Substitutions in a minibinder against LSm6

The target is U6 snRNA-associated Sm-like protein LSm6, from Neoptera.

Target sequence: MSRKEALSQFIQQIHGRPVVVKLNSGVDYRGVLACLDGYMNIALEQTEEYVNGQLKDKYGDAFIRGNNVLYISTQKRRT

Starting binder sequence: PSSYELKLERFYAEDGKPLALVRRVEKDSDEEDDEYVLYFDDALEGKSKEELLAIIRANEDELFSDAQ

Here is the predicted structure of the unmutated complex.
């Protein structure tokens, strides 16, 4: 299986999962992954903004441009 | 005590942006609940696999924290 196919399968696997998106600015966004495209643009639902581990704001839907993203990390399910 | 393996795989996005996919896997488990991190930074292109893993391990608590 090619690396391109493996990346696409990973992207599909994480749709609908809770994620943390770290921006290059150091701000975290936590939410449910609604969309991630091949340019690393991200759509989140139920979005919360965190700075230094502190909740700063809550949003509904959020769009994050891929050029601002440092990383995306999946979260374990909440109970 | 918990022990994890970090597995790293390098990719490129459609726009040519370098990516590093890192999985954290519990050594005594085959569970599907592996944690994943994708890095999207041009600075990653010049780093070796060991340098990338060292960065990940130094930030492991932040990168793989549970949701609150």
């Amino acid at each position: 299986m090619s690396r391109k196919e493996a990346l696409s399968q990973f992207i599909q696997q994480i749709h609908g999962r809770p994620v943390v998106v770290k921006l290059n600015s150091g701000v975290d966004y936590r939410g449910v992954l609604a969309c991630l495209d091949g340019y690393m643009n991200i759509a989140l639902e139920q979005t919360e903004e965190y700075v230094n581990g502190q909740l700063k704001d809550k949003y509904g839907d959020a769009f994050i441009r891929g050029n601002n993203v440092l990383y995306i990390s999946t979260q374990k399910r909440r109970t | 005590p918990s022990s994890y393996e970090l597995k790293l795989e390098r990719f490129y996005a459609e726009d040519g942006k370098p990516l590093a996919l890192v999985r954290r896997v519990e050594k005594d488990s085959d569970e599907e609940d592996d944690e994943y991190v994708l890095y999207f930074d041009d600075a990653l292109e010049g780093k070796s696999k060991e340098e990338l893993l060292a960065i990940i391990r130094a930030n492991e608590d932040e990168l793989f924290s549970d949701a609150q």

However plausible they seem, the structures and binding effects described here are computed predictions, not measurements.

1. Phe40Leu/Glu62Tyr lowers predicted affinity relative to the starting design, which remains the current lead. In the lead, the binder's loop residue Phe40 nestles against target Met40 and Val69 through Ile72, while Glu62 forms a salt bridge with target Lys22. Leucine offers less nonpolar surface and tyrosine lacks the charge for that bridge, but the variant cannot be placed reliably on the target, and the two effects are not separated.

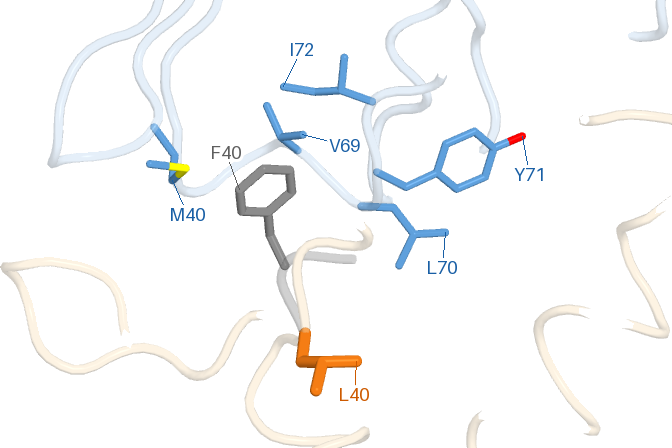
Phe40Leu overlaid on the lead's pose, with the old side chain gray, the new one orange, and target Met40 and Val69 through Ile72 blue. Dashes in these pictures mark polar contacts in a single prediction; only those that persist from model to model count as bonds in the text.

2. With Arg10Asp, predicted affinity falls. Arg10 lies in the binder's first strand and has no consistent partner on the target, and the variant's binding geometry is uncertain. Reversing the charge might disturb the local electrostatics or the strand itself, but direct contacts do not explain the result.

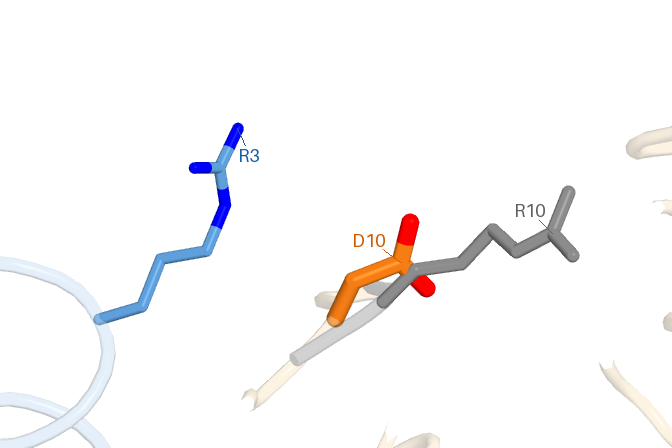
Arg10Asp on the binder, shown with target Arg3.

3. Glu35His leaves predicted affinity about the same, and the lead is kept. Glu35, in the binder's third strand, rests against target Lys76; where the histidine would sit is unresolved. Although an acid beside a lysine looks favorable, this result suggests that the negative charge contributes little.

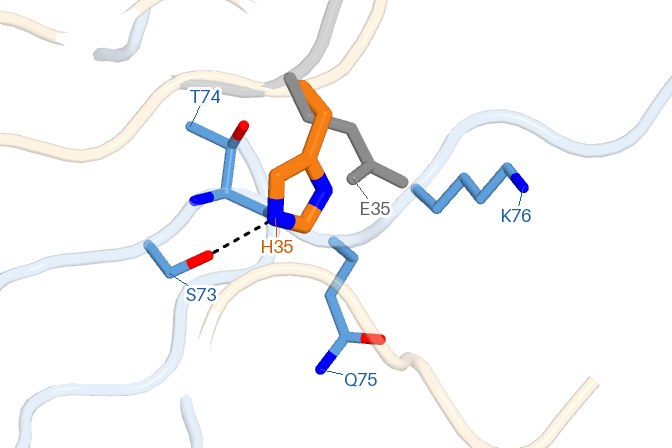
Glu35His beside the target segment from Ser73 to Lys76.

4. Predicted affinity holds roughly steady with Phe40Pro, which is not adopted. Besides covering the nonpolar patch around target Met40, Phe40 shares a backbone hydrogen bond with target Leu70. Proline has neither an aromatic ring nor an amide hydrogen, so the tolerance is surprising. No dependable model of the complex emerges, but the ring appears dispensable in this design.

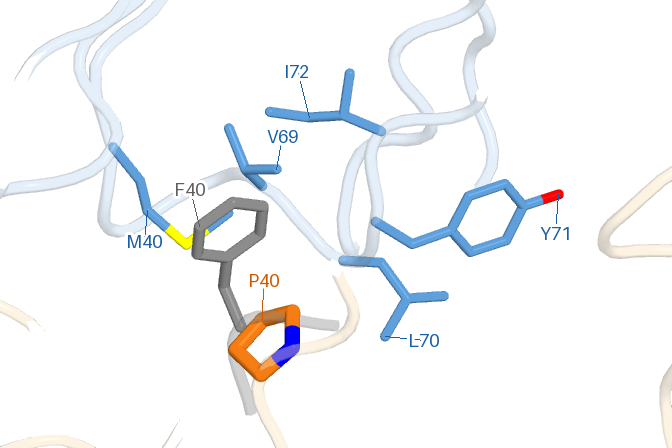
Phe40Pro with target Met40, Val69, Leu70, Tyr71 and Ile72.

5. For Phe11Ile/Tyr36Asn, predicted affinity falls. Phe11, in the binder's first strand, lies against Arg3 and Leu7 of the target helix. Tyr36, in the third strand, touches target Phe10 and hydrogen bonds to target Gln13 and Thr74. The new contacts are unknown, though removing two aromatic rings plausibly leaves the helix less well covered.

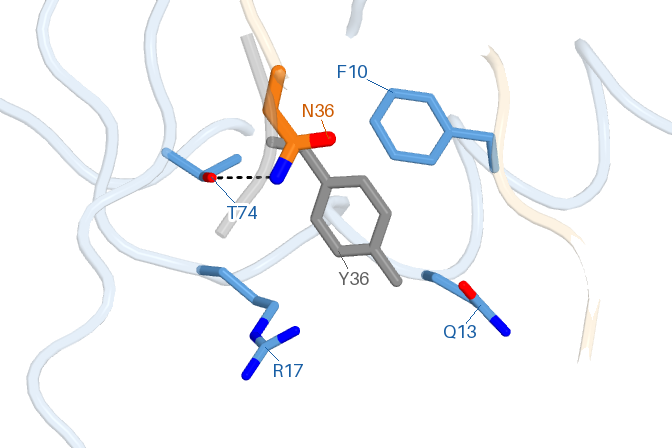
Tyr36Asn among target Phe10, Gln13, Arg17 and Thr74.

6. Asp41Lys/Asp66Ile makes little difference to predicted affinity, so the lead stands. Both positions are in binder loops: Asp41 leans on target Leu70, and Asp66 only grazes target Gln75 and Lys76. Neither acid forms a salt bridge, which may be why such different side chains are tolerated, although their placement is uncertain.

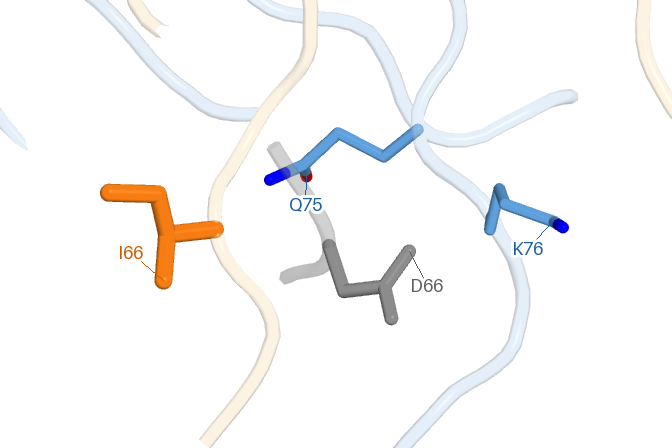
Asp66Ile with target Gln75 and Lys76.

7. Arg10Ala/Leu63Lys brings a fall in predicted affinity. The binder's loop residue Leu63 sits against target Tyr71, and its backbone hydrogen bonds to target Ser73. A charged lysine may be a poorer partner for that ring. However, the variant has no well-defined bound structure, and replacing Arg10 was already unfavorable alone, so either substitution could be responsible.

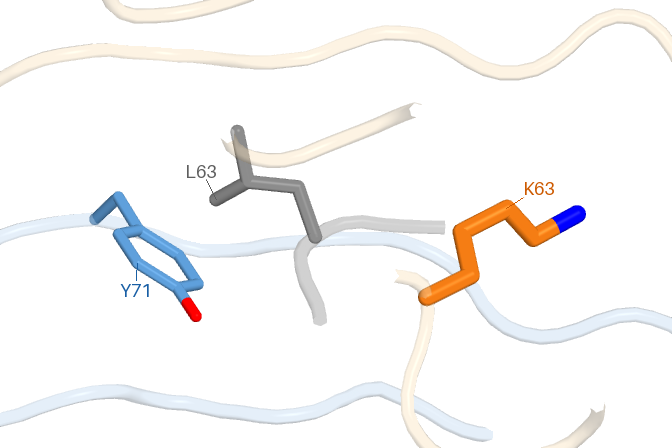
Leu63Lys superimposed on the lead's pose, with target Tyr71.

8. Predicted affinity falls with Asp15Arg. In the lead, this binder loop residue contacts target Tyr39. Arginine is much longer than aspartate and opposite in charge, so size or electrostatics could be at fault. The model does not position the variant firmly enough to distinguish them.

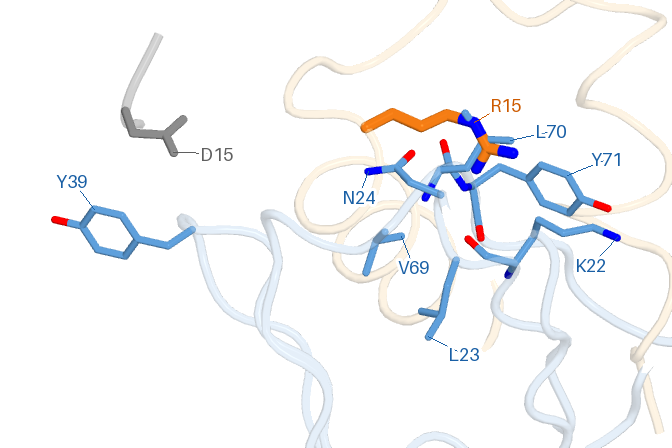
Asp15Arg laid onto the lead's pose, with target residues including Lys22, Asn24, Tyr39 and Leu70.

9. Lys17Asp/Glu35Ala lowers predicted affinity. Lys17, in the binder's second strand, donates a hydrogen bond to the backbone of target Gly66, which an aspartate side chain cannot do. Alanine at binder position 35 offers less surface to target Lys76. Either loss is plausible, but the variant's contacts cannot be established.

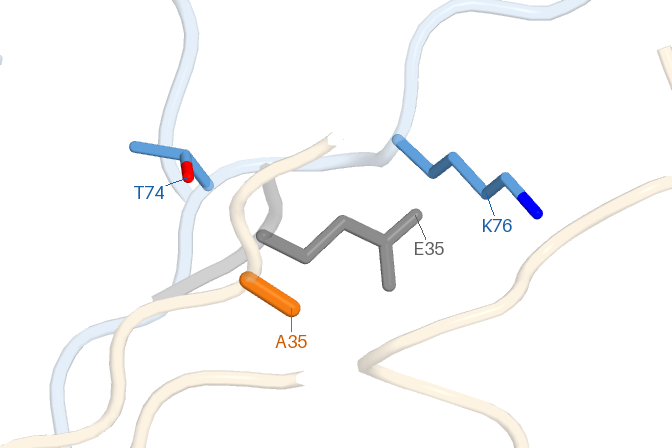
Glu35Ala with target Thr74 and Lys76.

10. With Ala13Ser, predicted affinity rises, and this variant becomes the current lead. The position is in the binder's first strand, where alanine and serine alike only brush target Gly38 and Met40. The contacts therefore do not explain the gain; the added hydroxyl might influence the binder's local conformation.

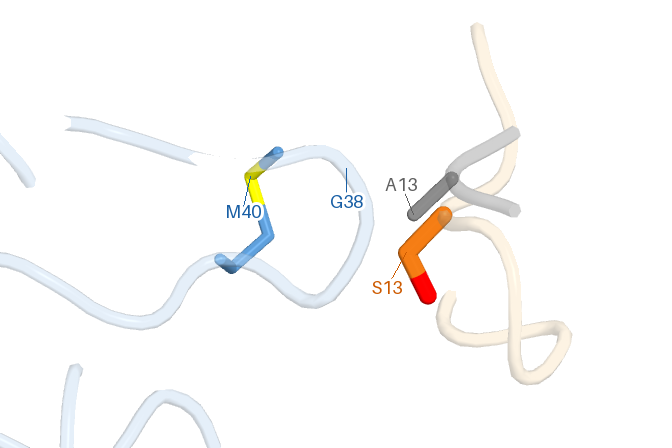
Ala13Ser near target Gly38 and Met40.

11. Tyr36Phe/Leu38Arg, made on the new lead, causes a steep fall in predicted affinity. Both third-strand residues contact target Phe10, and their backbones pair with target Thr74 and Ile72, respectively. Phenylalanine lacks the hydroxyl for bonding to target Gln13, while arginine brings charge to a nonpolar site. Burying that charge could be costly, but the substitutions are not tested separately and no trustworthy bound arrangement is found.

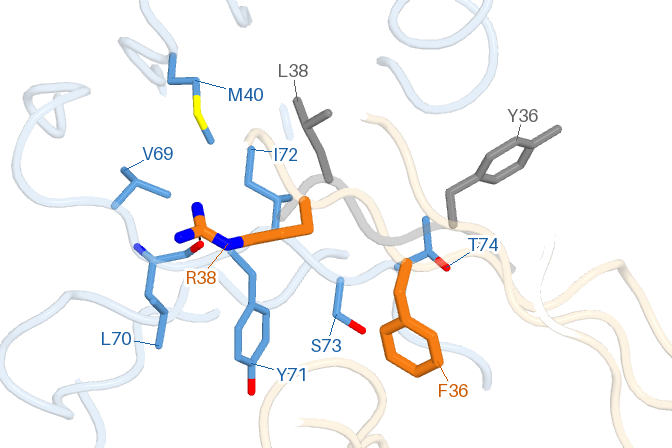
Tyr36Phe/Leu38Arg with target Met40 and Val69 through Thr74.

12. Predicted affinity falls for Asp15Leu/Tyr36Ser. The lead's Tyr36 fits against target Phe10, Gln13 and Thr74, a span that serine is probably too short to cover. Leucine meanwhile removes the binder's acid beside target Tyr39. The variant's geometry is unsettled, and both changes may contribute.

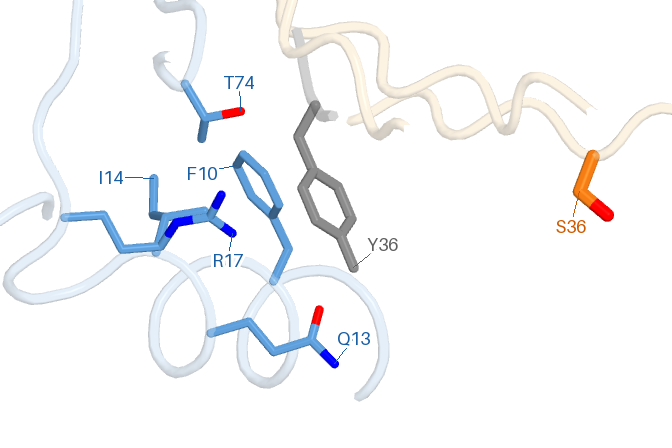
Tyr36Ser overlaid on the lead's pose, with target Phe10, Gln13, Ile14, Arg17 and Thr74.

13. Leu21Tyr/Glu35Leu reduces predicted affinity. Leu21, in the binder's second strand, meets target Phe10, where a larger, more polar tyrosine may fit poorly. At binder position 35, leucine would put a purely nonpolar group next to target Lys76. Both explanations are tentative, since the variant does not settle into a clear binding mode.

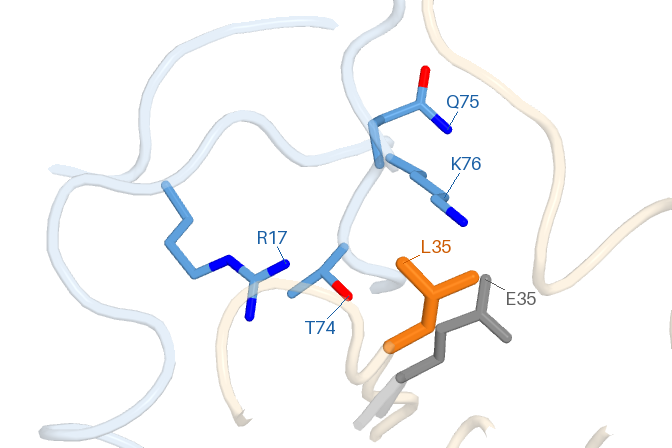
Glu35Leu with target Arg17, Thr74, Gln75 and Lys76.

14. With Phe11Val/Tyr36Asn, predicted affinity falls sharply. In the lead, Phe11 covers target Arg3, Ala6 and Leu7, and Tyr36 continues along the same helix at Phe10 and Gln13. The replacements cannot be located with confidence. As in variant 5, shrinking both aromatic residues is unfavorable, suggesting that at least one provides important packing.

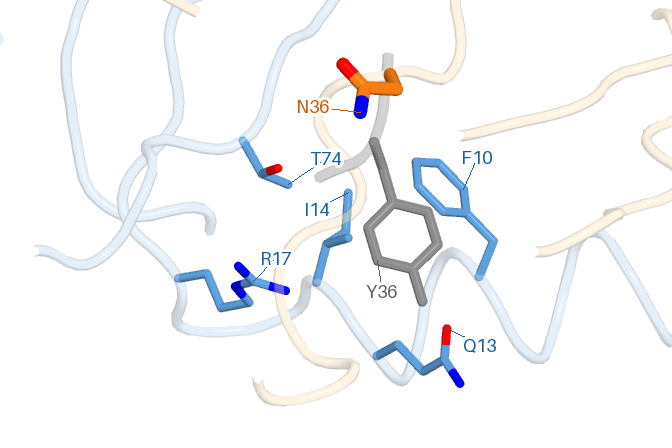
Tyr36Asn superimposed on the lead's pose, with target Phe10, Gln13, Ile14, Arg17 and Thr74.

15. Lys17Thr/Phe40Leu leaves predicted affinity essentially unchanged and is not carried forward. Threonine loses the hydrogen bond to target Gly66. Leucine still touches target Met40 and Val69 and keeps the backbone bond to Leu70, but gives up packing against Leu70 through Ile72. Those lost contacts seem to matter little, which points toward Glu62Tyr as the liability in variant 1, although the backgrounds differ.

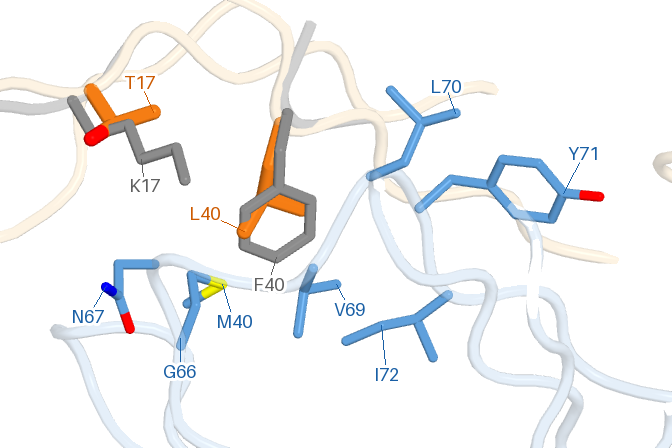
Lys17Thr/Phe40Leu with target Met40, Gly66, Asn67 and Val69 through Ile72.

16. For Tyr39Leu/Leu63Phe, predicted affinity rises greatly, and both substitutions join Ser13 in the current lead. In the binder's third strand, Leu39 retains contact with target Tyr71 but not Leu70. Phe63 also meets Tyr71, though its backbone no longer bonds to target Ser73. Elsewhere, binder Asp42 and Glu62 gain hydrogen bonds to target Asn24 and Tyr71, respectively, and binder Ala43 replaces Asp41 against Leu70. The salt bridge from binder Glu26 to target Lys76 disappears. Exchanging the aromatic and aliphatic positions may improve the fit around Tyr71, but the credit belongs to the pair.

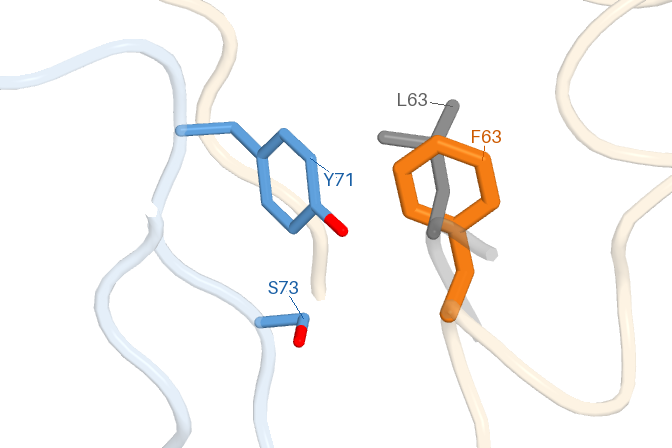
Leu63Phe with target Tyr71 and Ser73.

17. Phe40Pro/Asp66Ala produces a large fall in predicted affinity. Proline touches only target Met40 and Leu70 and loses the backbone hydrogen bond to Leu70, while Ala66 loses the backbone bond that Asp66 now makes to target Gln75. Binder Asp42, Ala43 and Ser65 also lose interactions with target Asn24, Leu70 and Gln75, respectively. A restored Glu26 salt bridge and new contact between binder Leu38 and target Met40 do not compensate. Since Phe40Pro and a replacement of Asp66 were each tolerated earlier, this lead may depend more on the precise shape of these loops.

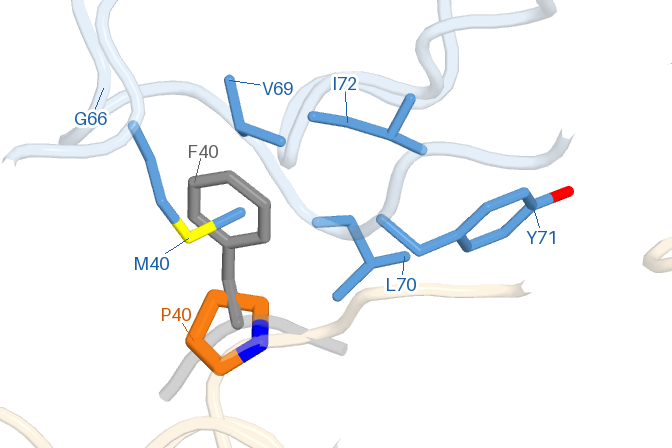
Phe40Pro with target Met40, Gly66 and Val69 through Ile72.

18. With Glu35Gln/Phe40Gly, predicted affinity rises, making this variant the current lead. Gln35 stays against target Lys76 but lacks the glutamate's salt bridge to target Arg17 and hydrogen bond to target Thr74. Gly40 gives up all side-chain packing yet, unlike proline in variant 17, preserves the backbone bond to target Leu70. Binder Leu38 now reaches target Met40, and the backbone of binder Glu32 bonds to target Arg77. The backbone at position 40 may thus matter more than its side chain in this setting, though neither substitution is isolated.

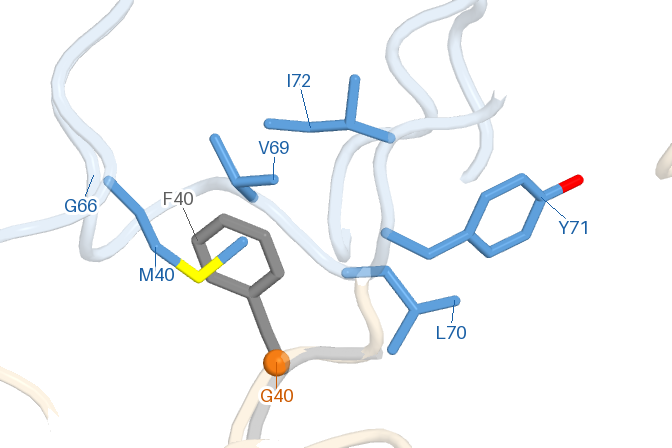
Phe40Gly with target Met40, Gly66 and Val69 through Ile72.

The best design overall is variant 18, which carries Ala13Ser/Glu35Gln/Tyr39Leu/Phe40Gly/Leu63Phe. Its predicted affinity is far above that of the starting design, and its interface is modelled with confidence.

Final binder sequence: PSSYELKLERFYSEDGKPLALVRRVEKDSDEEDDQYVLLGDDALEGKSKEELLAIIRANEDEFFSDAQ

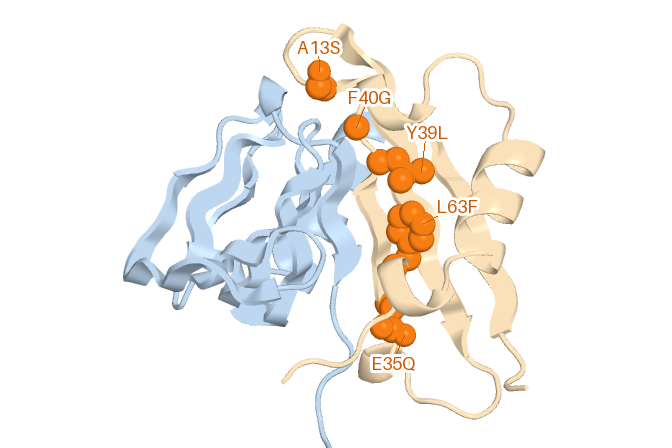
The whole final complex, with the target pale blue, the binder pale orange, and side chains that differ from the start as orange spheres.

Against LSm6, the predictions favor a binder that pairs with the edge of a target strand and covers the neighboring helix. The backbones of binder positions 36, 38 and 40 bond to target Thr74, Ile72 and Leu70. The helix appears to prefer large aromatic residues at binder positions 11 and 36, with Tyr36 also bonding to target Gln13, and leucines at 21 and 38 against target Phe10. Target Tyr71 is best served by binder Leu39 together with Phe63, beside a Glu62 that also pairs with target Lys22. Most of these preferences are inferred from paired substitutions.

Single substitutions in the binder favor serine over alanine at 13 and argue against reversing the charges of Arg10 or Asp15. Position 35 does not seem to need an acid, nor position 40 a ring, and glutamine with glycine is the favored combination there. The predictions discourage shrinking binder residues 11 and 36 together, placing charge at the nonpolar positions 38 and 63, and combining proline at 40 with alanine at 66 once Leu39 and Phe63 are in place.